# Sequence variants of a minibinder against a DUF3892 protein

The target is a DUF3892 domain-containing protein from Bacillales, represented by this sequence: MMNNERERFIAAQRNGDGDLTKFQTSSGRVLDYQQALQEVQSGSIAGVNVFKGKDDEMYIRGDADGDPTNNLDQLPQF

Its binding site spans strands, loops and helices, and is addressed by a 94-residue minibinder with this starting sequence: SNYSEPIYIYVYEKEPKGLEIILAVEDGKKLFIVIKAKNNIDSYNIKDEKSAVETAERVLKNYGVSEKEIKLILKEVAKKFKELMKELKKALSQ

This is the structural model for those sequences.
Amino acid sequence: MMNNERERFIAAQRNGDGDLTKFQTSSGRVLDYQQALQEVQSGSIAGVNVFKGKDDEMYIRGDADGDPTNNLDQLPQF
Amino acid sequence: SNYSEPIYIYVYEKEPKGLEIILAVEDGKKLFIVIKAKNNIDSYNIKDEKSAVETAERVLKNYGVSEKEIKLILKEVAKKFKELMKELKKALSQ
């Protein structure tokens, strides 16, 4: 409202194996996982960061800031 | 202001794509636990060993991890939390 707050992920889609496949942003955009990862890497999405797994792959990680919208496992399905 | 390298300690790992648990400190003071299940990765604030153990128990139950495996993991969380605090103290005493 008063500041330039970054948008957030507000919903997610998962496949039958439980893997995250898409995110919906607070502005209404729908991103597949790789598009979402690029946005997180550029700093465009609040409450998340990039995580490098032991498999050397990059992942989206919800931050520990006390805001439940940062918990990816709490995102509603769309 | 205060920059410090993050410290991560792996607590538990079951298969590369299964379950991973990591205790972390960032910015020399932000304590949290990372729990990865497949490509779903979340971080949870912790303050002390008790909160780390309680948080891990709650989240692992939500993922349907067996009670037997949870008890094993919680012992490792407590042990690794003490290790994390030793590493943090060492890093801050420079």

The target's site includes Phe51, Tyr59, Arg61 and Gly62 on strands, Asp19, Leu20, Lys54 and Ala64 in loops, and the helical Leu72 and Asp73. All structures and binding changes described here are computed rather than measured. Each variant is made from, and compared with, the best binder so far, called the reference.

(1) E26D with Y63Q makes the modelled interaction much weaker. In the reference, binder Glu26 on strand 2 has no steady contact, and binder Tyr63 on helix 1 only grazes target Asp73. The variant cannot be placed reliably, and these sparse contacts do not explain why.

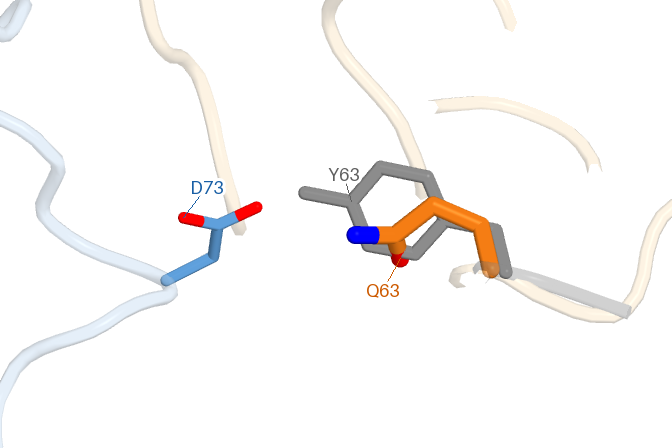
Y63Q near target Asp73, overlaid on the reference pose, with the old side chain gray, the new one orange and target residues blue. Here and below, any dashes link polar atoms that lie close in one sampled model; the discussion ignores those that don't recur across predictions.

(2) N40F, on strand 4, is computed to be strongly unfavorable. The original asparagine rests against target Leu20, whereas the variant has no dependable binding position. A rigid aromatic ring may fit this space poorly.

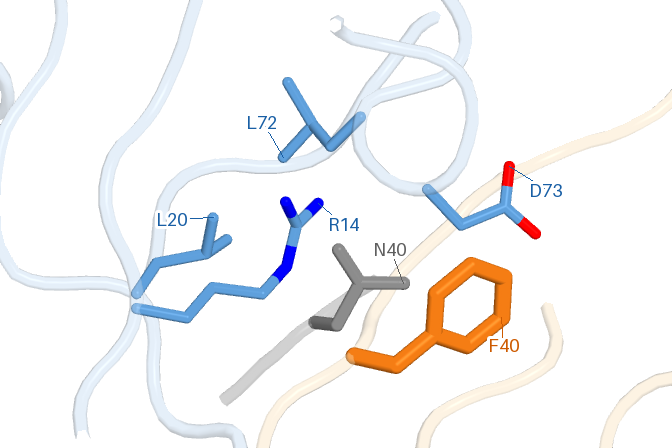
N40F overlaid on the reference pose, with target Arg14, Leu20, Leu72 and Asp73.

(3) With F32I, on strand 3, the modelled interaction gets much stronger, and this variant becomes the reference. Phenylalanine lies against target Ala64, which isoleucine only brushes. Binder Ser43 and Asn45 gain hydrogen bonds to the Ala64 backbone, although bonds to target Arg61 and Asp73 are lost. The smaller side chain may let strand 4 settle against the target loop.

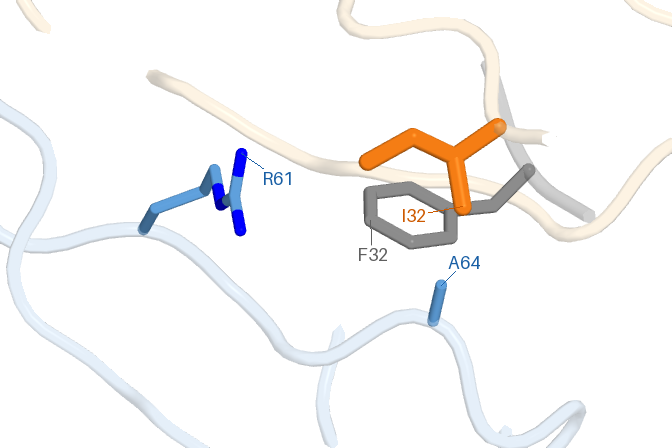
F32I with target Arg61 and Ala64.

(4) K36W greatly weakens the modelled interaction. Tryptophan keeps this strand 3 position's contact with target Tyr59 and adds Phe51, but binder Asn39 loses its hydrogen bonds to target Asp19 and Leu20. The bulky ring plausibly displaces the neighboring binder loop.

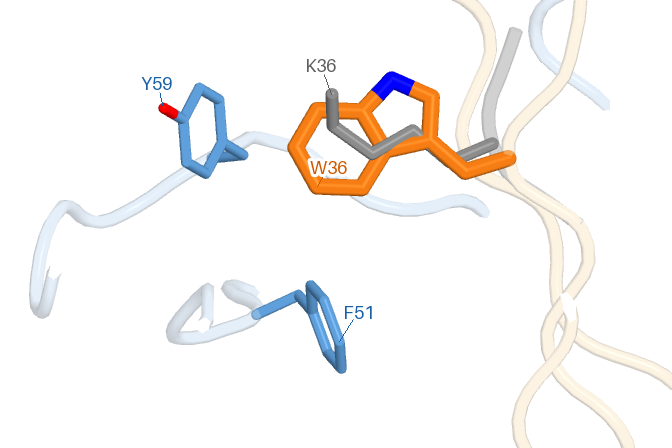
K36W with target Phe51 and Tyr59.

(5) Y63I with V65I leaves the modelled interaction essentially unchanged, and the reference stands. Binder Tyr63 gives up its hydrogen bond and packing with target Asp73, while loop position 65 has no steady contact before or after. The tyrosine's bond therefore appears dispensable.

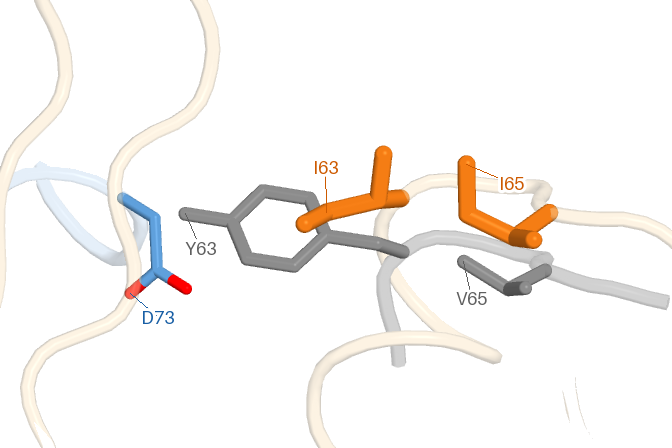
Y63I and V65I with target Asp73.

(6) V34M with N40A is computed to be favorable, and both mutations are carried forward. On strand 3, methionine retains valine's contact with target Arg61 and reaches Phe51, a good partner for a flexible nonpolar chain. Alanine still touches target Leu20 but lacks asparagine's hydrogen bonds to Arg14 and Gly18. The added packing may outweigh that loss, though neither mutation is tested alone.

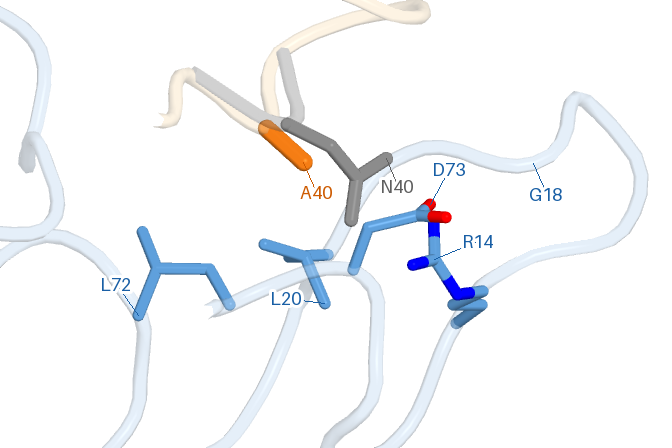
N40A with target Arg14, Gly18, Leu20, Leu72 and Asp73.

(7) Together, Y8F, D42N and Y44N make the modelled interaction much weaker. Binder position 8 still meets target Phe51, and position 44 remains marginal. Binder Asp42, on strand 4, hydrogen-bonds to the backbone of target Leu72 and Asp73, whereas asparagine scarcely engages that region. Binder Ser43 also loses bonds to target Gly62 and Ala64, suggesting a loosened strand, although the three effects cannot be separated.

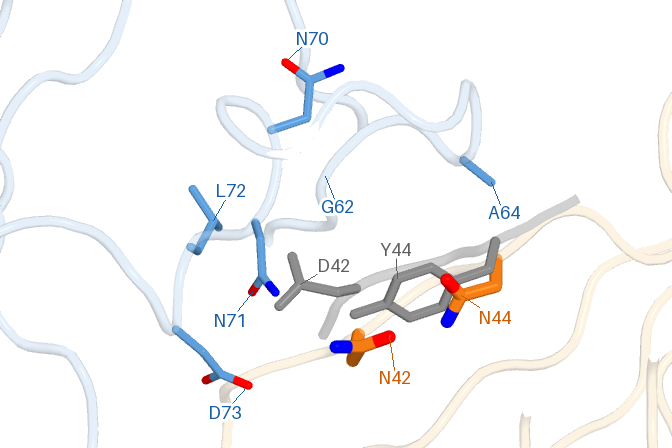
D42N and Y44N with target Gly62, Ala64 and Asn70 through Asp73.

(8) A37D, on strand 3, is computed to be about neutral and is not retained. Alanine lightly touches target Asp73; aspartate forms a salt bridge with target Arg14 but sits near the negative charge of Asp73. Attraction and repulsion may cancel.

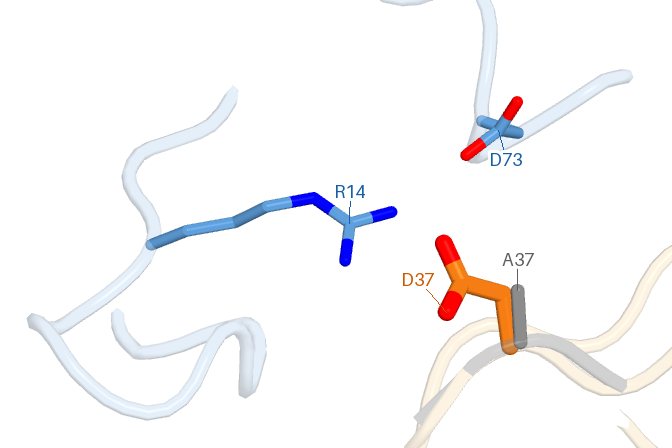
A37D with target Arg14 and Asp73.

(9) The modelled interaction gets weaker with Y8F and K38T. The strand 1 ring stays against target Phe51. In the binder loop, threonine keeps contact with target Gly18 and Asp19 but lacks lysine's hydrogen bond to the Asp17 backbone. Binder Ser43 also loses its backbone pairing with target Gly62, and either loss could contribute.

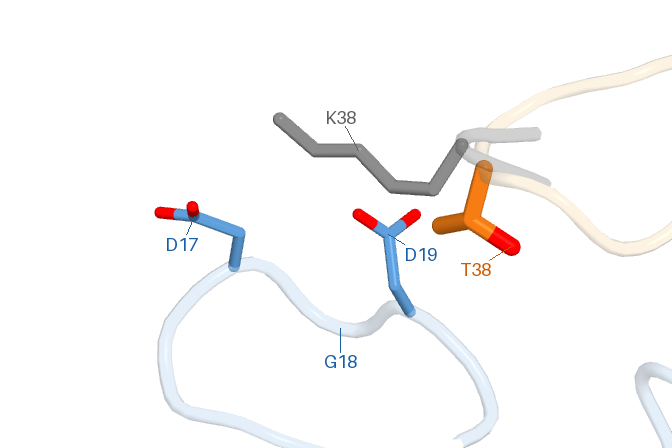
K38T with target Asp17, Gly18 and Asp19.

(10) M34E with S43Q is computed to be highly unfavorable. Glutamate trades methionine's packing against target Phe51 and Arg61 for a salt bridge to Arg61, while binder Glu26 loses its own bridge to that arginine. On strand 4, glutamine preserves backbone pairing with target Gly62 but lacks serine's additional bonds to Gly62 and Ala64. The new charge pair seems a poor substitute for this close fit.

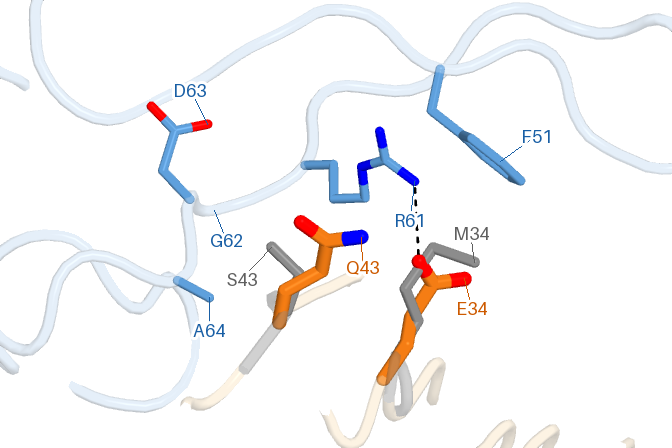
S43Q and M34E with target Phe51 and Arg61 through Ala64.

(11) Combining K38P and D42S weakens the modelled interaction sharply. Proline retains only target Gly18 among lysine's partners. Serine hydrogen-bonds to target Asp73 but does not reproduce aspartate's bonds to the helical backbone, and binder Ser43 loses bonds to target Gly62 and Ala64. The resemblance to variant 7 suggests that binder Asp42 anchors strand 4, though proline may also distort the loop.

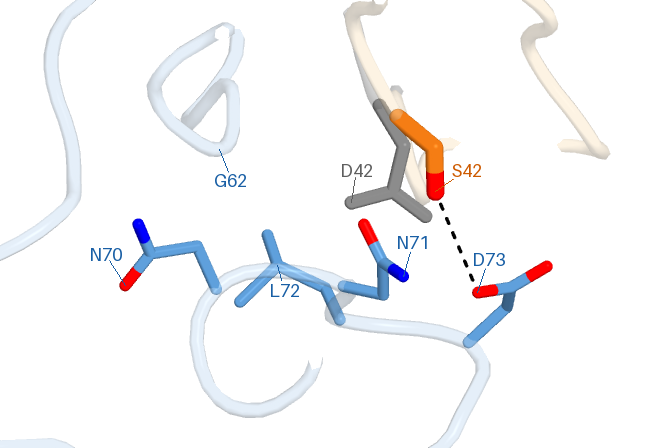
D42S with target Gly62 and Asn70 through Asp73.

(12) Y10N, K38D and N39F are jointly computed to be very unfavorable. On strand 1, asparagine hydrogen-bonds to target Lys54 without tyrosine's packing. In the loop, aspartate brings a like charge near target Asp19, while phenylalanine gains target Tyr33 but abandons Leu20. Repulsion and lost loop contacts may both matter.

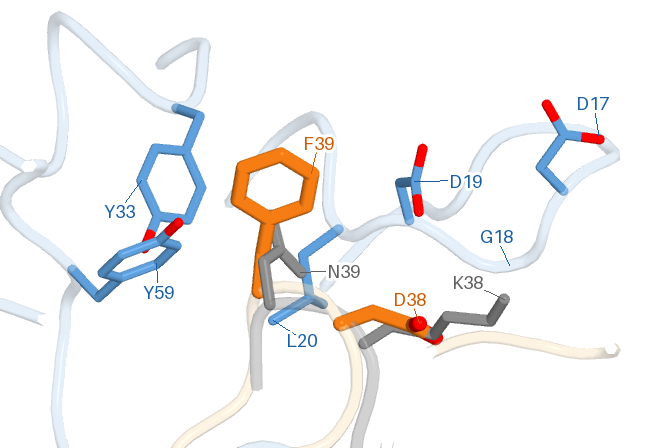
N39F and K38D with target Asp17 through Leu20, Tyr33 and Tyr59.

(13) With E13H, M34E and K38R, the modelled interaction becomes much weaker. Histidine on strand 1 loses the salt bridge to target Lys54, and binder Glu34 again gives up target Phe51. New salt bridges, from binder Glu34 to target Arg61 and from binder Arg38 to target Asp19, apparently fail to compensate.

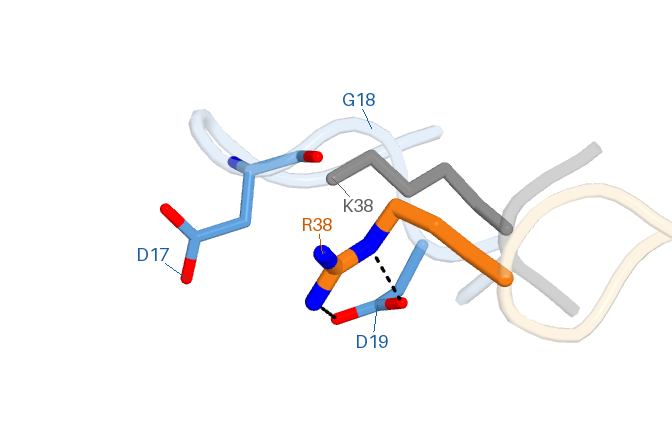
K38R with target Asp17, Gly18 and Asp19.

(14) N39L alone is computed to be strongly unfavorable. Leucine keeps contact with target Asp19 and Tyr59 and adds Tyr33, but loses the hydrogen bond to Asp19 and all contact with Leu20. Because the two side chains are similar in size, this loop position probably depends on asparagine's polar amide.

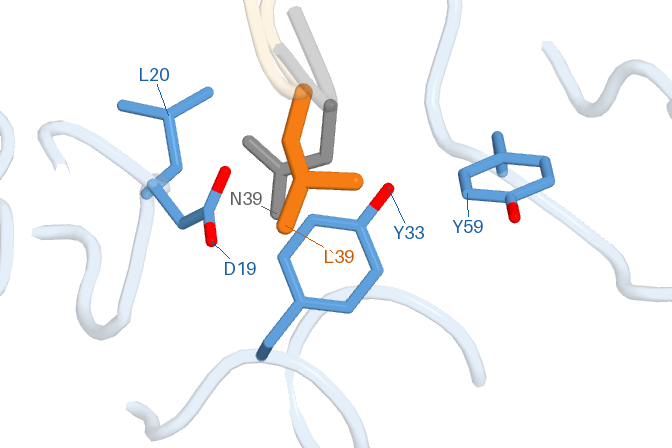
N39L with target Asp19, Leu20, Tyr33 and Tyr59.

(15) K14D, A40L and Y63I together strengthen the modelled interaction, giving a new reference. Where alanine touches only target Leu20, leucine also reaches Leu72 and Asp73. Binder position 14, on strand 1, has no steady contact in either form, and Ile63 forgoes tyrosine's hydrogen bond to target Asp73. Nonpolar packing between the two target leucines is the likeliest explanation, although A40L is not isolated.

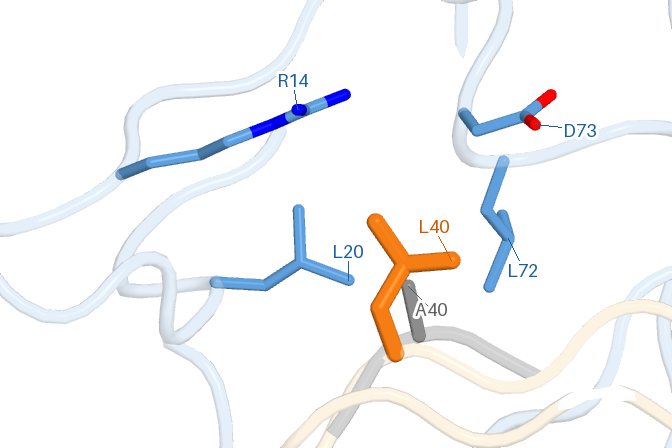
A40L with target Arg14, Leu20, Leu72 and Asp73.

(16) I41K makes the modelled interaction far weaker. On strand 4, isoleucine lies against target Tyr59 and Arg61 while its backbone pairs with Gly62. No reliable arrangement emerges for lysine, perhaps because it puts a positive charge in a packed site beside arginine.

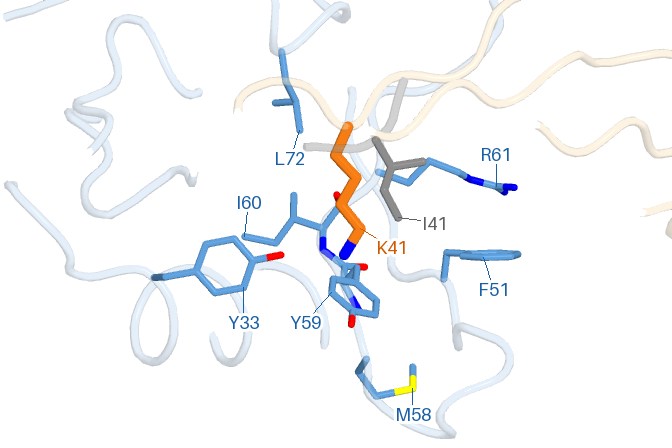
I41K overlaid on the reference pose, with target residues including Phe51, Tyr59 and Arg61.

(17) E20W with I41E is computed to be severely unfavorable. Binder Glu20, on strand 2, only skims target Lys54 in the reference, and the variant's placement is too uncertain to assign contacts. Tryptophan may contribute, but the results with both charges suggest that binder position 41 needs a nonpolar side chain.

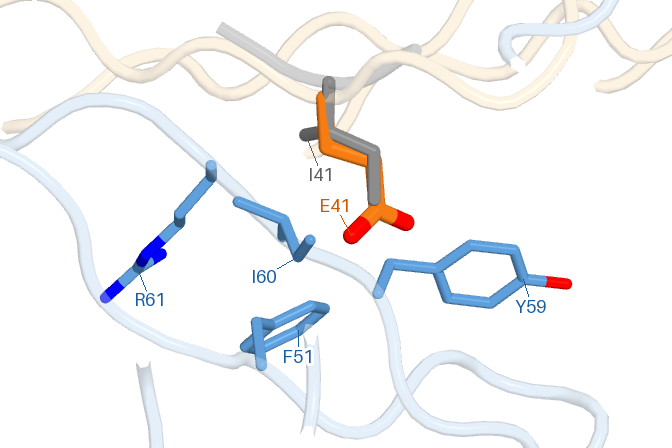
I41E with target Phe51, Tyr59, Ile60 and Arg61.

The best design overall is variant 15, whose modelled interaction is much stronger than that of the starting design. It carries K14D, F32I, V34M, N40L and Y63I: SNYSEPIYIYVYEDEPKGLEIILAVEDGKKLIIMIKAKNLIDSYNIKDEKSAVETAERVLKNIGVSEKEIKLILKEVAKKFKELMKELKKALSQ

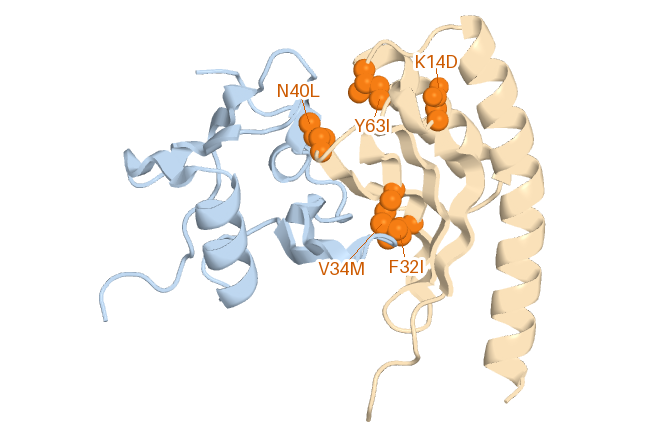
The final complex, with the target pale blue, the binder pale orange and side chains that differ from the start as orange spheres.

For this target, the predictions favor a binder whose strand 4 pairs with target Gly62, supported by nonpolar side chains: Ile41 against target Tyr59 and Arg61, Leu40 between target Leu20 and Leu72, and Met34 against target Phe51. They also favor short polar residues that hydrogen-bond to the target backbone, namely binder Asn39, Asp42 and Ser43, with the most direct evidence for Asn39. Isoleucine is preferred to phenylalanine at binder position 32, while position 63 can do without its hydrogen bond. The changes they argue against are large rings at binder positions 36 and 40, charge at 41 and probably 34, hydrophobic replacements at 39, and new salt bridges made at the expense of packing or backbone hydrogen bonds.